The binder covers a helical surface of a bacterial L-2-amino-thiazoline-4-carboxylic acid hydrolase, where a strip of hydrophobic side chains runs between charged ones. It is a 65-residue minibinder with three helices. Every structure and binding outcome here is a computed prediction, and none comes from an assay.

Target sequence: MNDPRLLTEYFKRCFVAVDGLWFMMVEKEDSFEKALELDRRVWGILPKIQARKIKELFKMEATGPEDLVKAFKFKLDAEDFISEFNQEASHLKITIKECPWLALLKKSKREHLAEKISDAICSIEYPVFAREFVETVDFKMLSRRCSGDSVCSFVFTIP

Starting binder: GMSKKERLLFLLNFGPNVLEIFDEYFKLENGEKSYIDEEDKEEIKKLKKEMSKIANRVVKKLKKS

Structure prediction before any mutation:
């Protein structure tokens, strides 16, 4: 029988690979801008499915800021990010030190597209996910590795 | 087996389909309740329509070869 950890790693790599392949096929057959538009629309929905599954896994019913922190950390850890969380009163700051998507773009020699992709995708993915736990959060990106910064960082303001 | 054209068309449609595949798989453990709300179901239909237009261009190119 296969080790569950090896199976998980295999499926994670398959998911990332297929996502990149369909993006590049749309890009080839239409344009980079169309591929990015369609990808952004997919990521406008997928984080909701992820959040709702996480709520089920952790038996979260009425959710609040503590659940958002727990769920966001679980999501990032499961997706092989390296991140830090800093929570103060009404602010949750998340710092990403390693991003597997940027690593993939570098390995595929497509790093020159990273800023546009991050600008379109991270800006929808993160707030869509967070609002499933705290509907009223406000999102602000502070820095982006995809734009040359040393880390990605963003803040959720929780009223 | 699937032809090269059929494989390309399947791959092109995989993006929007992943949303439904994950929903179908996950809801087996959620009493068959979908994780996709009605607003998102309509958006997925629009996404599939956009992908069909792109797929039709691929079909037309392959007919020429």
């Amino acid at each position: 029988m296969n080790d569950p950890r090896l199976l998980t790693e295999y499926f994670k790599r398959c998911f990332v690979a297929v996502d990149g392949l369909w993006f590049m096929m749309v890009e080839k057959e239409d344009s980079f801008e169309k591929a990015l538009e369609l990808d952004r629309r997919v990521w406008g929905i997928l984080p909701k499915i992820q959040a709702r599954k996480i709520k089920e896994l952790f038996k979260m019913e009425a959710t609040g800021p503590e659940d958002l922190v727990k769920a966001f950390k679980f999501k990032l850890d499961a997706e092989d990010f390296i991140s830090e969380f800093n929570q103060e009163a009404s602010h949750l700051k998340i710092t990403i030190k390693e991003c597997p998507w940027l690593a993939l773009l570098k390995k595929s020699k497509r790093e020159h597209l990273a800023e546009k992709i991050s600008d379109a995708i991270c800006s929808i993915e993160y707030p869509v996910f967070a609002r499933e736990f705290v509907e009223t959060v406000d999102f602000k990106m502070l820095s982006r590795r995809c734009s040359g910064d040393s880390v990605c960082s963003f803040v959720f303001t929780i009223p | 087996g699937m032809s090269k054209k059929e494989r390309l068309l399947f791959l092109l449609n995989f993006g929007p389909n992943v949303l439904e595949i994950f929903d179908e798989y996950f809801k087996l453990e959620n009493g068959e309740k979908s994780y996709i709300d009605e607003e998102d179901k309509e958006e997925i239909k629009k996404l599939k329509k956009e992908m069909s237009k792109i797929a039709n261009r691929v079909v037309k190119k392959l007919k020429k070869s």

Mutations are always in the binder. Each variant is compared with the parent sequence, the best design up to that point.

Is binding better after F to Y at position 26, in helix 2, where the ring rests against target I49 and K53?

Prediction: Not better; about the same, so the parent stays. Tyrosine keeps both contacts, and its added hydroxyl appears to contribute little.

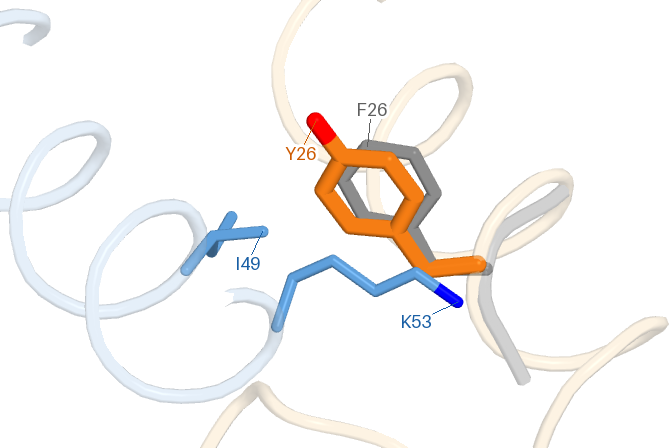
F to Y at position 26 beside target I49 and K53, with the old side chain gray, the new one orange and target residues blue. Only one of the repeated predictions is pictured each time, with dashes for its possible hydrogen bonds; some don't hold up in repeat predictions, and the text doesn't count them.

Good or bad for binding: L to M at position 12, N to D at 30 and D to A at 40? L12 touches target M25 and V26, N30 meets target E56, and D40 lies against target I45 and forms a salt bridge with K48.

Prediction: Bad. No reliable bound arrangement emerges. Alanine cannot keep the salt bridge, and aspartate may repel target E56, but the effects cannot be separated.

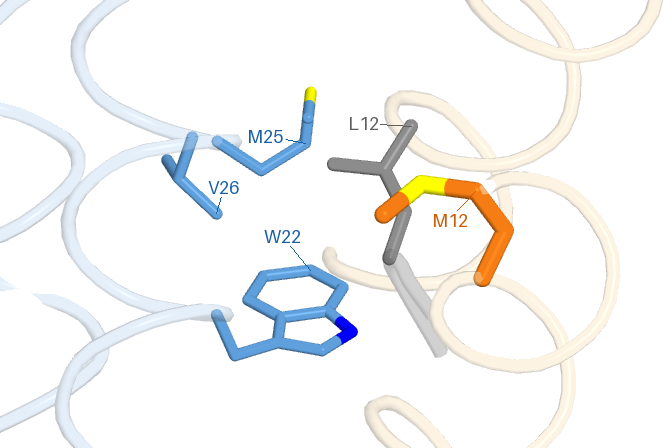
L to M at position 12, with target W22, M25 and V26.

How is the favourability of binding affected by L to R at position 11, in helix 1, where leucine only grazes target L21, W22 and M25?

Prediction: It goes up greatly, and this becomes the parent sequence. Arginine finds no lasting partner, but the binder repositions. Its F14 leaves target V18 for W22, M25 and V26, while its L19 loses target V42. A charged residue that prefers water may favor this placement, so the benefit seems indirect.

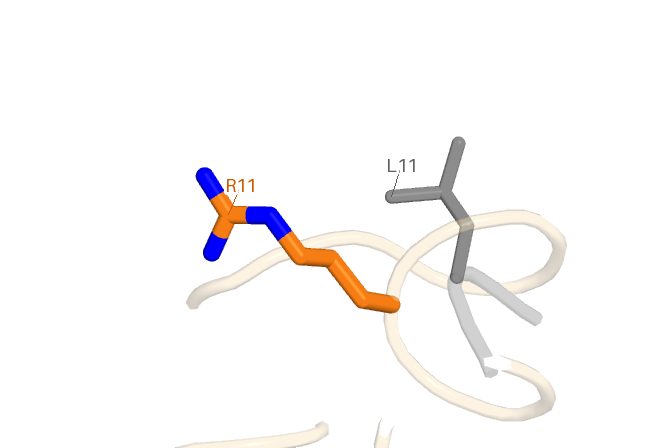
L to R at position 11, with the old binder laid onto the new pose and no target residue near enough to draw.

What's the likely effect of E to I at position 20, I to F at 21 and I to M at 54? E20 touches target I49 and pairs with K53. I21 sits against target V42, I45, L46 and I49, and I54 against target M25 and V26.

Prediction: Likely a large loss in binding. F21 keeps the same neighbours and M54 lies against target V26 and E29, but I20 gives up the salt bridge and hardly reaches I49. The lost charge pair or the bulkier ring could be responsible.

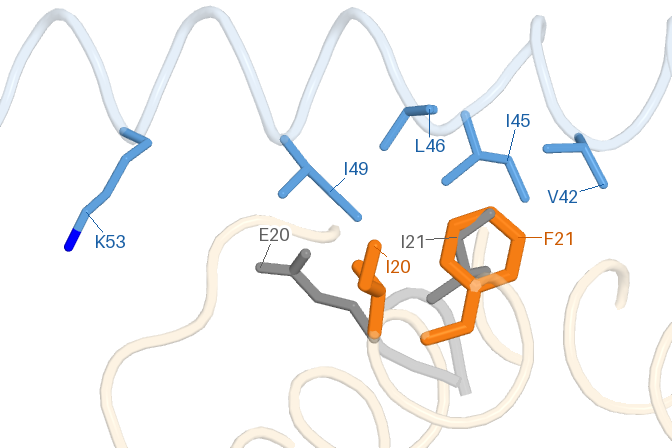
I to F at position 21 and E to I at 20, with target V42, I45, L46, I49 and K53.

Does the binder become less sticky with N to L at position 13, N to K at 17 and M to F at 51? N13 skims target W22 and M25, N17 contacts target F15 and L46, and M51 contacts target W22 and L38.

Prediction: Yes, less sticky. L13 reaches target M25 and F51 adds V26, but K17 has no stable partner. The binder moves, and its F14 loses target W22, M25 and V26. Lysine may be ill suited to the hydrophobic spot that N17 occupied.

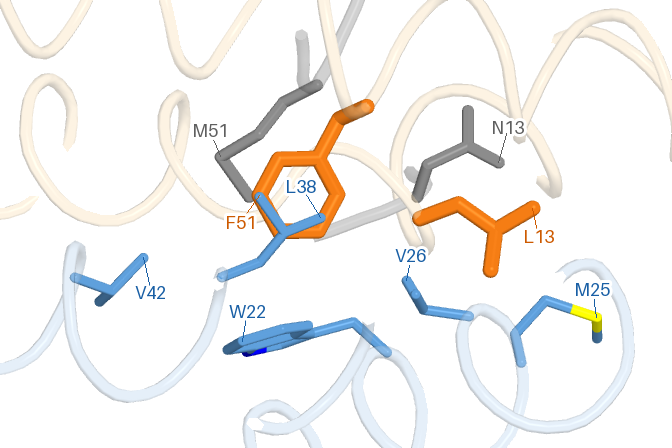
M to F at position 51 and N to L at 13, with target W22, M25, V26, L38 and V42.

Is binding better after I to F at position 44, L to F at 47 and R to H at 57, all in helix 3? I44 touches target I45, L47 touches target R41 and V42, and R57 forms a salt bridge with target D30.

Prediction: No, it's much worse, and the complex cannot be modelled with confidence. The phenyl rings may crowd the interface, while histidine, shorter and mostly neutral, is a poor substitute in a salt bridge.

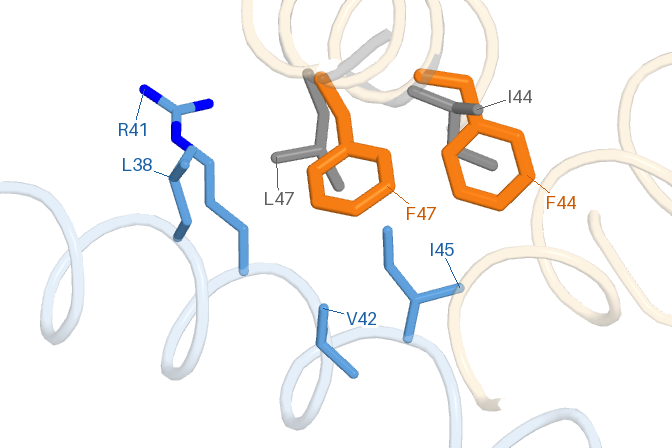
L to F at position 47 and I to F at 44, with target L38, R41, V42 and I45.

Good or bad for binding: E to D at position 20, I to F at 44 and E to V at 50? E20 meets target I49 and K53, and I44 meets target I45. E50 pairs with target K34 and R41, though it lies near the like-charged E37.

Prediction: Very bad, with no dependable placement of the binder. Valine removes the charge at 50, probably outweighing any relief from repulsion. Phenylalanine at 44 is again part of a large loss, but has not been tried alone.

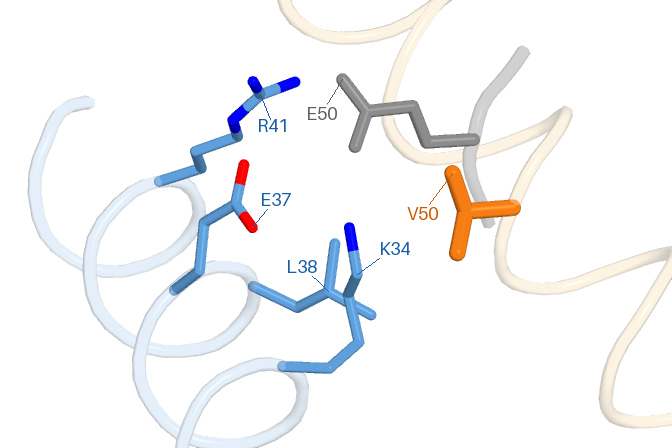
E to V at position 50, with target K34, E37, L38 and R41.

How is the favourability of binding affected by M to F at position 51 alone, where methionine lies against target W22 and L38?

Prediction: It goes down. The ring keeps both contacts and adds target V42, yet binder F14 loses target V26 and binder E20 loses target I49. Flexible methionine may fit here better than a rigid ring that disturbs the surrounding packing.

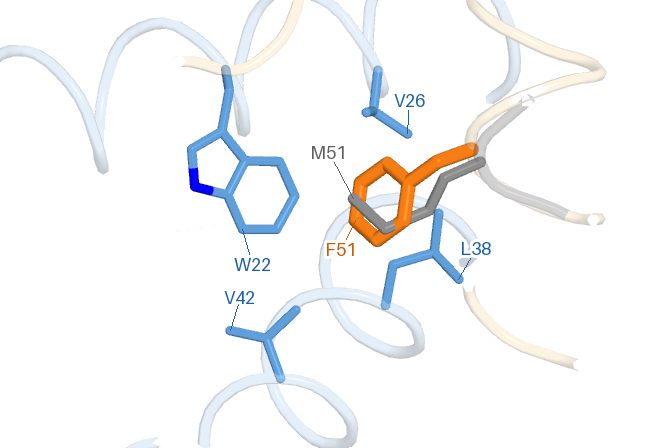
M to F at position 51, with target W22, V26, L38 and V42.

What's the likely effect of R to F at position 11, I to V at 44 and M to F at 51? R11 has no regular partner, I44 touches target I45, and M51 touches target W22 and L38.

Prediction: Likely a large loss. F11 also lacks a partner, V44 only brushes target I45, and F51 again adds V42. Binder F14 loses target W22, M25 and V26. Restoring a hydrophobic residue at 11 may undo arginine's benefit, compounding the cost of F51.

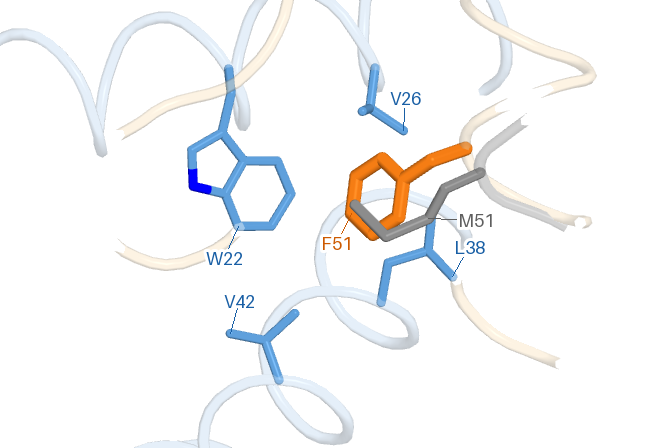
M to F at position 51 in this combination, with target W22, V26, L38 and V42.

Does the binder become less sticky with Y to H at position 35, D to T at 37 and E to Q at 43? In the loop, Y35 lies along target I49, R52 and K53, hydrogen bonding to E56 and, through backbone, to R52. D37 pairs with target K48 and R52, and E43 with target R41.

Prediction: Yes, far less sticky, and no trustworthy pose is found. Removing two acids that face positive charges, while shrinking a well-connected ring, probably weakens this end of the interface.

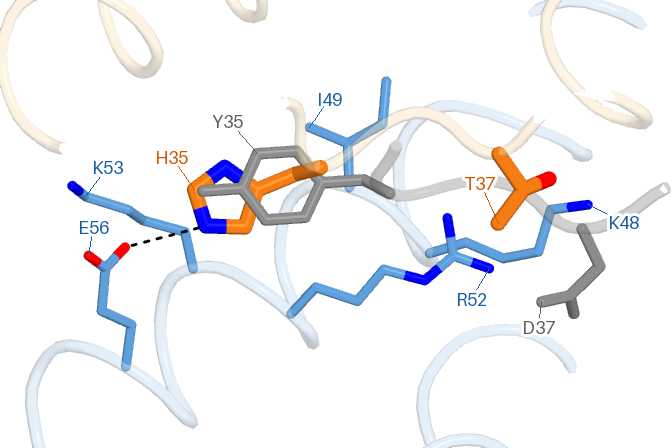
Y to H at position 35 and D to T at 37, with target K48, I49, R52, K53 and E56.

Is binding better after R to N at position 57, where arginine forms a salt bridge with target D30?

Prediction: No, it's worse. Short, neutral asparagine keeps no consistent contact. The binder shifts, bringing its L19 onto target V42 and I45 while its F14 leaves target W22, M25 and V26. The salt bridge probably helps hold the parent's orientation.

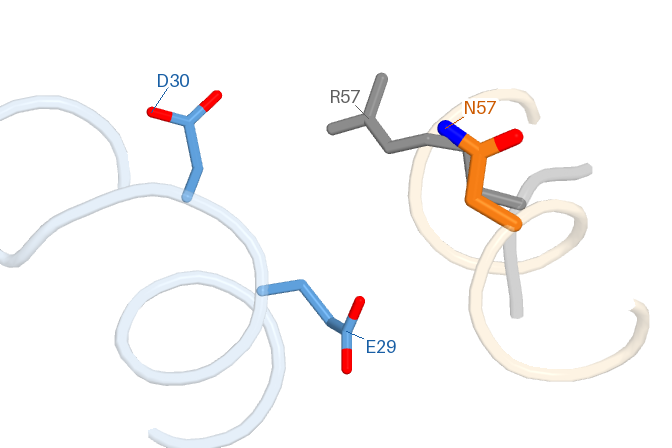
R to N at position 57, with target E29 and D30.

Good or bad for binding: F to K at position 14, V to L at 18 and D to H at 40? F14 covers target W22, M25 and V26, V18 touches target W22, and D40 pairs with target K48.

Prediction: Very bad; where the binder sits becomes uncertain. Putting a charge on the hydrophobic patch is a plausible cause, though the larger leucine and the loss of the acid may also contribute.

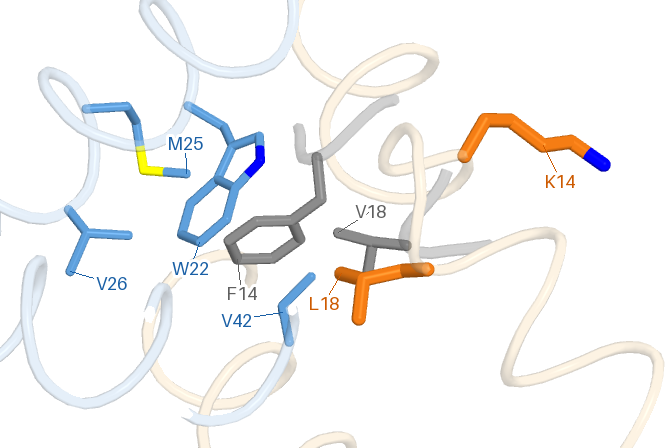
F to K at position 14 and V to L at 18, laid onto the parent's pose, with target W22, M25, V26 and V42.

How is the favourability of binding affected by N to L at position 13, I to V at 44 and K to S at 46? N13 skims target W22 and M25, I44 touches target I45, and K46 just reaches target R41.

Prediction: It goes up greatly, and all three mutations pass into the new parent sequence. L13 settles against target M25, V44 keeps I45, and S46 hydrogen bonds to R41. Leucine suits a hydrophobic neighbour, and serine removes a positive charge beside arginine. Still, none can take sole credit, and L13 and V44 each appeared in a losing combination.

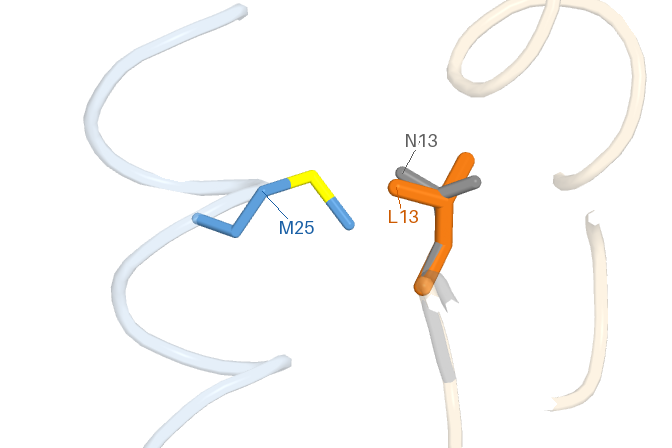
N to L at position 13, with target M25.

What's the likely effect of V to T at position 18, E to D at 43 and R to M at 57? V18 touches target W22 and V42, and E43 pairs with target R41. R57 pairs with target D30 and hydrogen bonds to the backbone of E29.

Prediction: Likely a loss in binding. Polar T18 and shorter D43 make only glancing contact, and M57 rests against target E29 without arginine's polar bonds. Poorer packing and lost salt bridges probably share the cost.

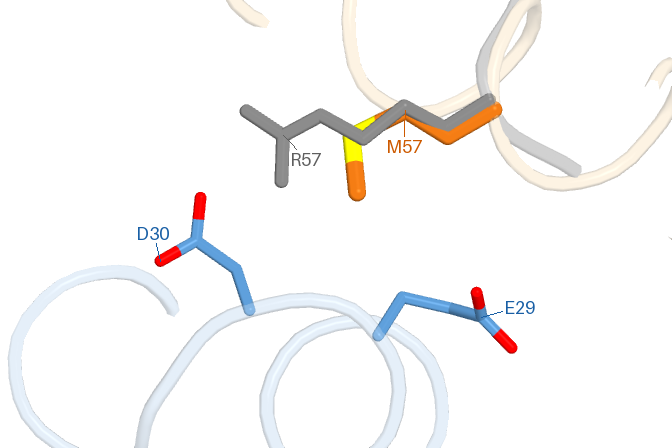
R to M at position 57, with target E29 and D30.

Does the binder become less sticky with L to Q at position 13, N to K at 17 and D to S at 37? L13 touches target M25, N17 touches target F15 and L46, and D37 pairs with target K48 and R52.

Prediction: Yes, much less sticky. Q13 and K17 find no lasting partners, and S37 scarcely reaches target R52. The binder shifts, pulling its F14 and V18 off target W22. Lysine at 17 again accompanies a displaced pose, although the lost leucine and acid could matter as much.

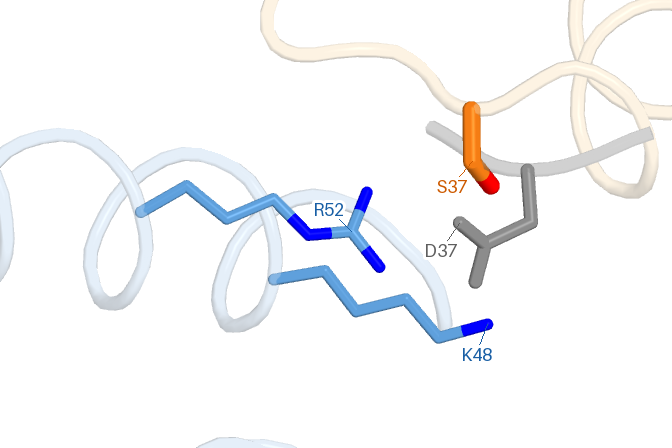
D to S at position 37, with target K48 and R52.

Is binding better after N to A at position 17, E to M at 24 and D to W at 37? N17 meets target F15 and L46, E24 grazes target I49, and D37 pairs with target K48 and R52.

Prediction: No, it's worse. A17 keeps only target L46, M24 gains a closer contact with I49, and W37 lies against R52 and hydrogen bonds to E132. These additions apparently fail to replace the salt bridges and the F15 contact.

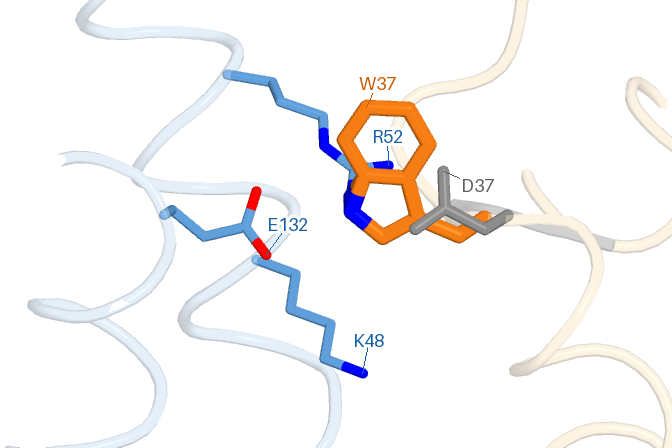
D to W at position 37, with target K48, R52 and E132.

The best design carries L to R at position 11, N to L at 13, I to V at 44 and K to S at 46. It is predicted to bind far better than the start, with a confidently modelled interface.

Final binder: GMSKKERLLFRLLFGPNVLEIFDEYFKLENGEKSYIDEEDKEEVKSLKKEMSKIANRVVKKLKKS

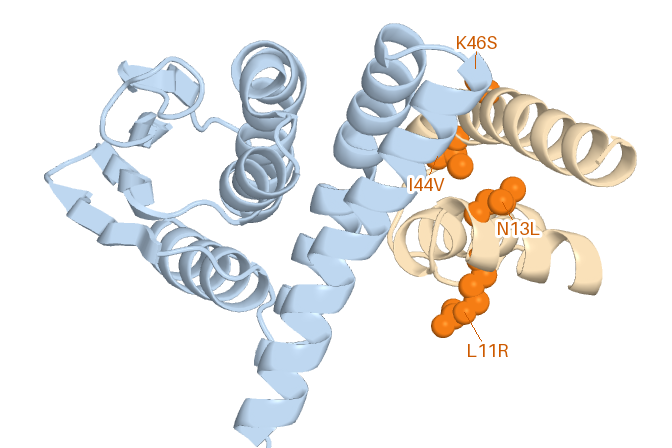
The final complex, with the target pale blue, the binder pale orange and side chains that differ from the start as orange spheres.

The predictions favor a fitted hydrophobic centre. Binder L13, F14, V18, M51 and I54 cover the patch around target W22, M25 and V26, while binder I21, V44 and L47 cover target V42, I45 and I49. Small, neutral binder N17 sits by target F15 and L46, and loop residue Y35 supplies both packing and hydrogen bonds near target R52 and E56.

Around that centre, they favor complementary charges: binder acids at 20, 37, 40, 43 and 50 facing target K53, R52, K48, R41 and K34, and binder R57 and K61 facing target D30 and E29. Serine at 46 offers a neutral partner for target R41, and arginine at 11 seems to help without a contact of its own.

Single mutations argue against phenylalanine at 51 and against replacing R57 with a short, neutral residue. Combinations suggest, less firmly, avoiding lysine at 14 or 17, bulky rings at 21, 44 or 47, and removal of the paired acids.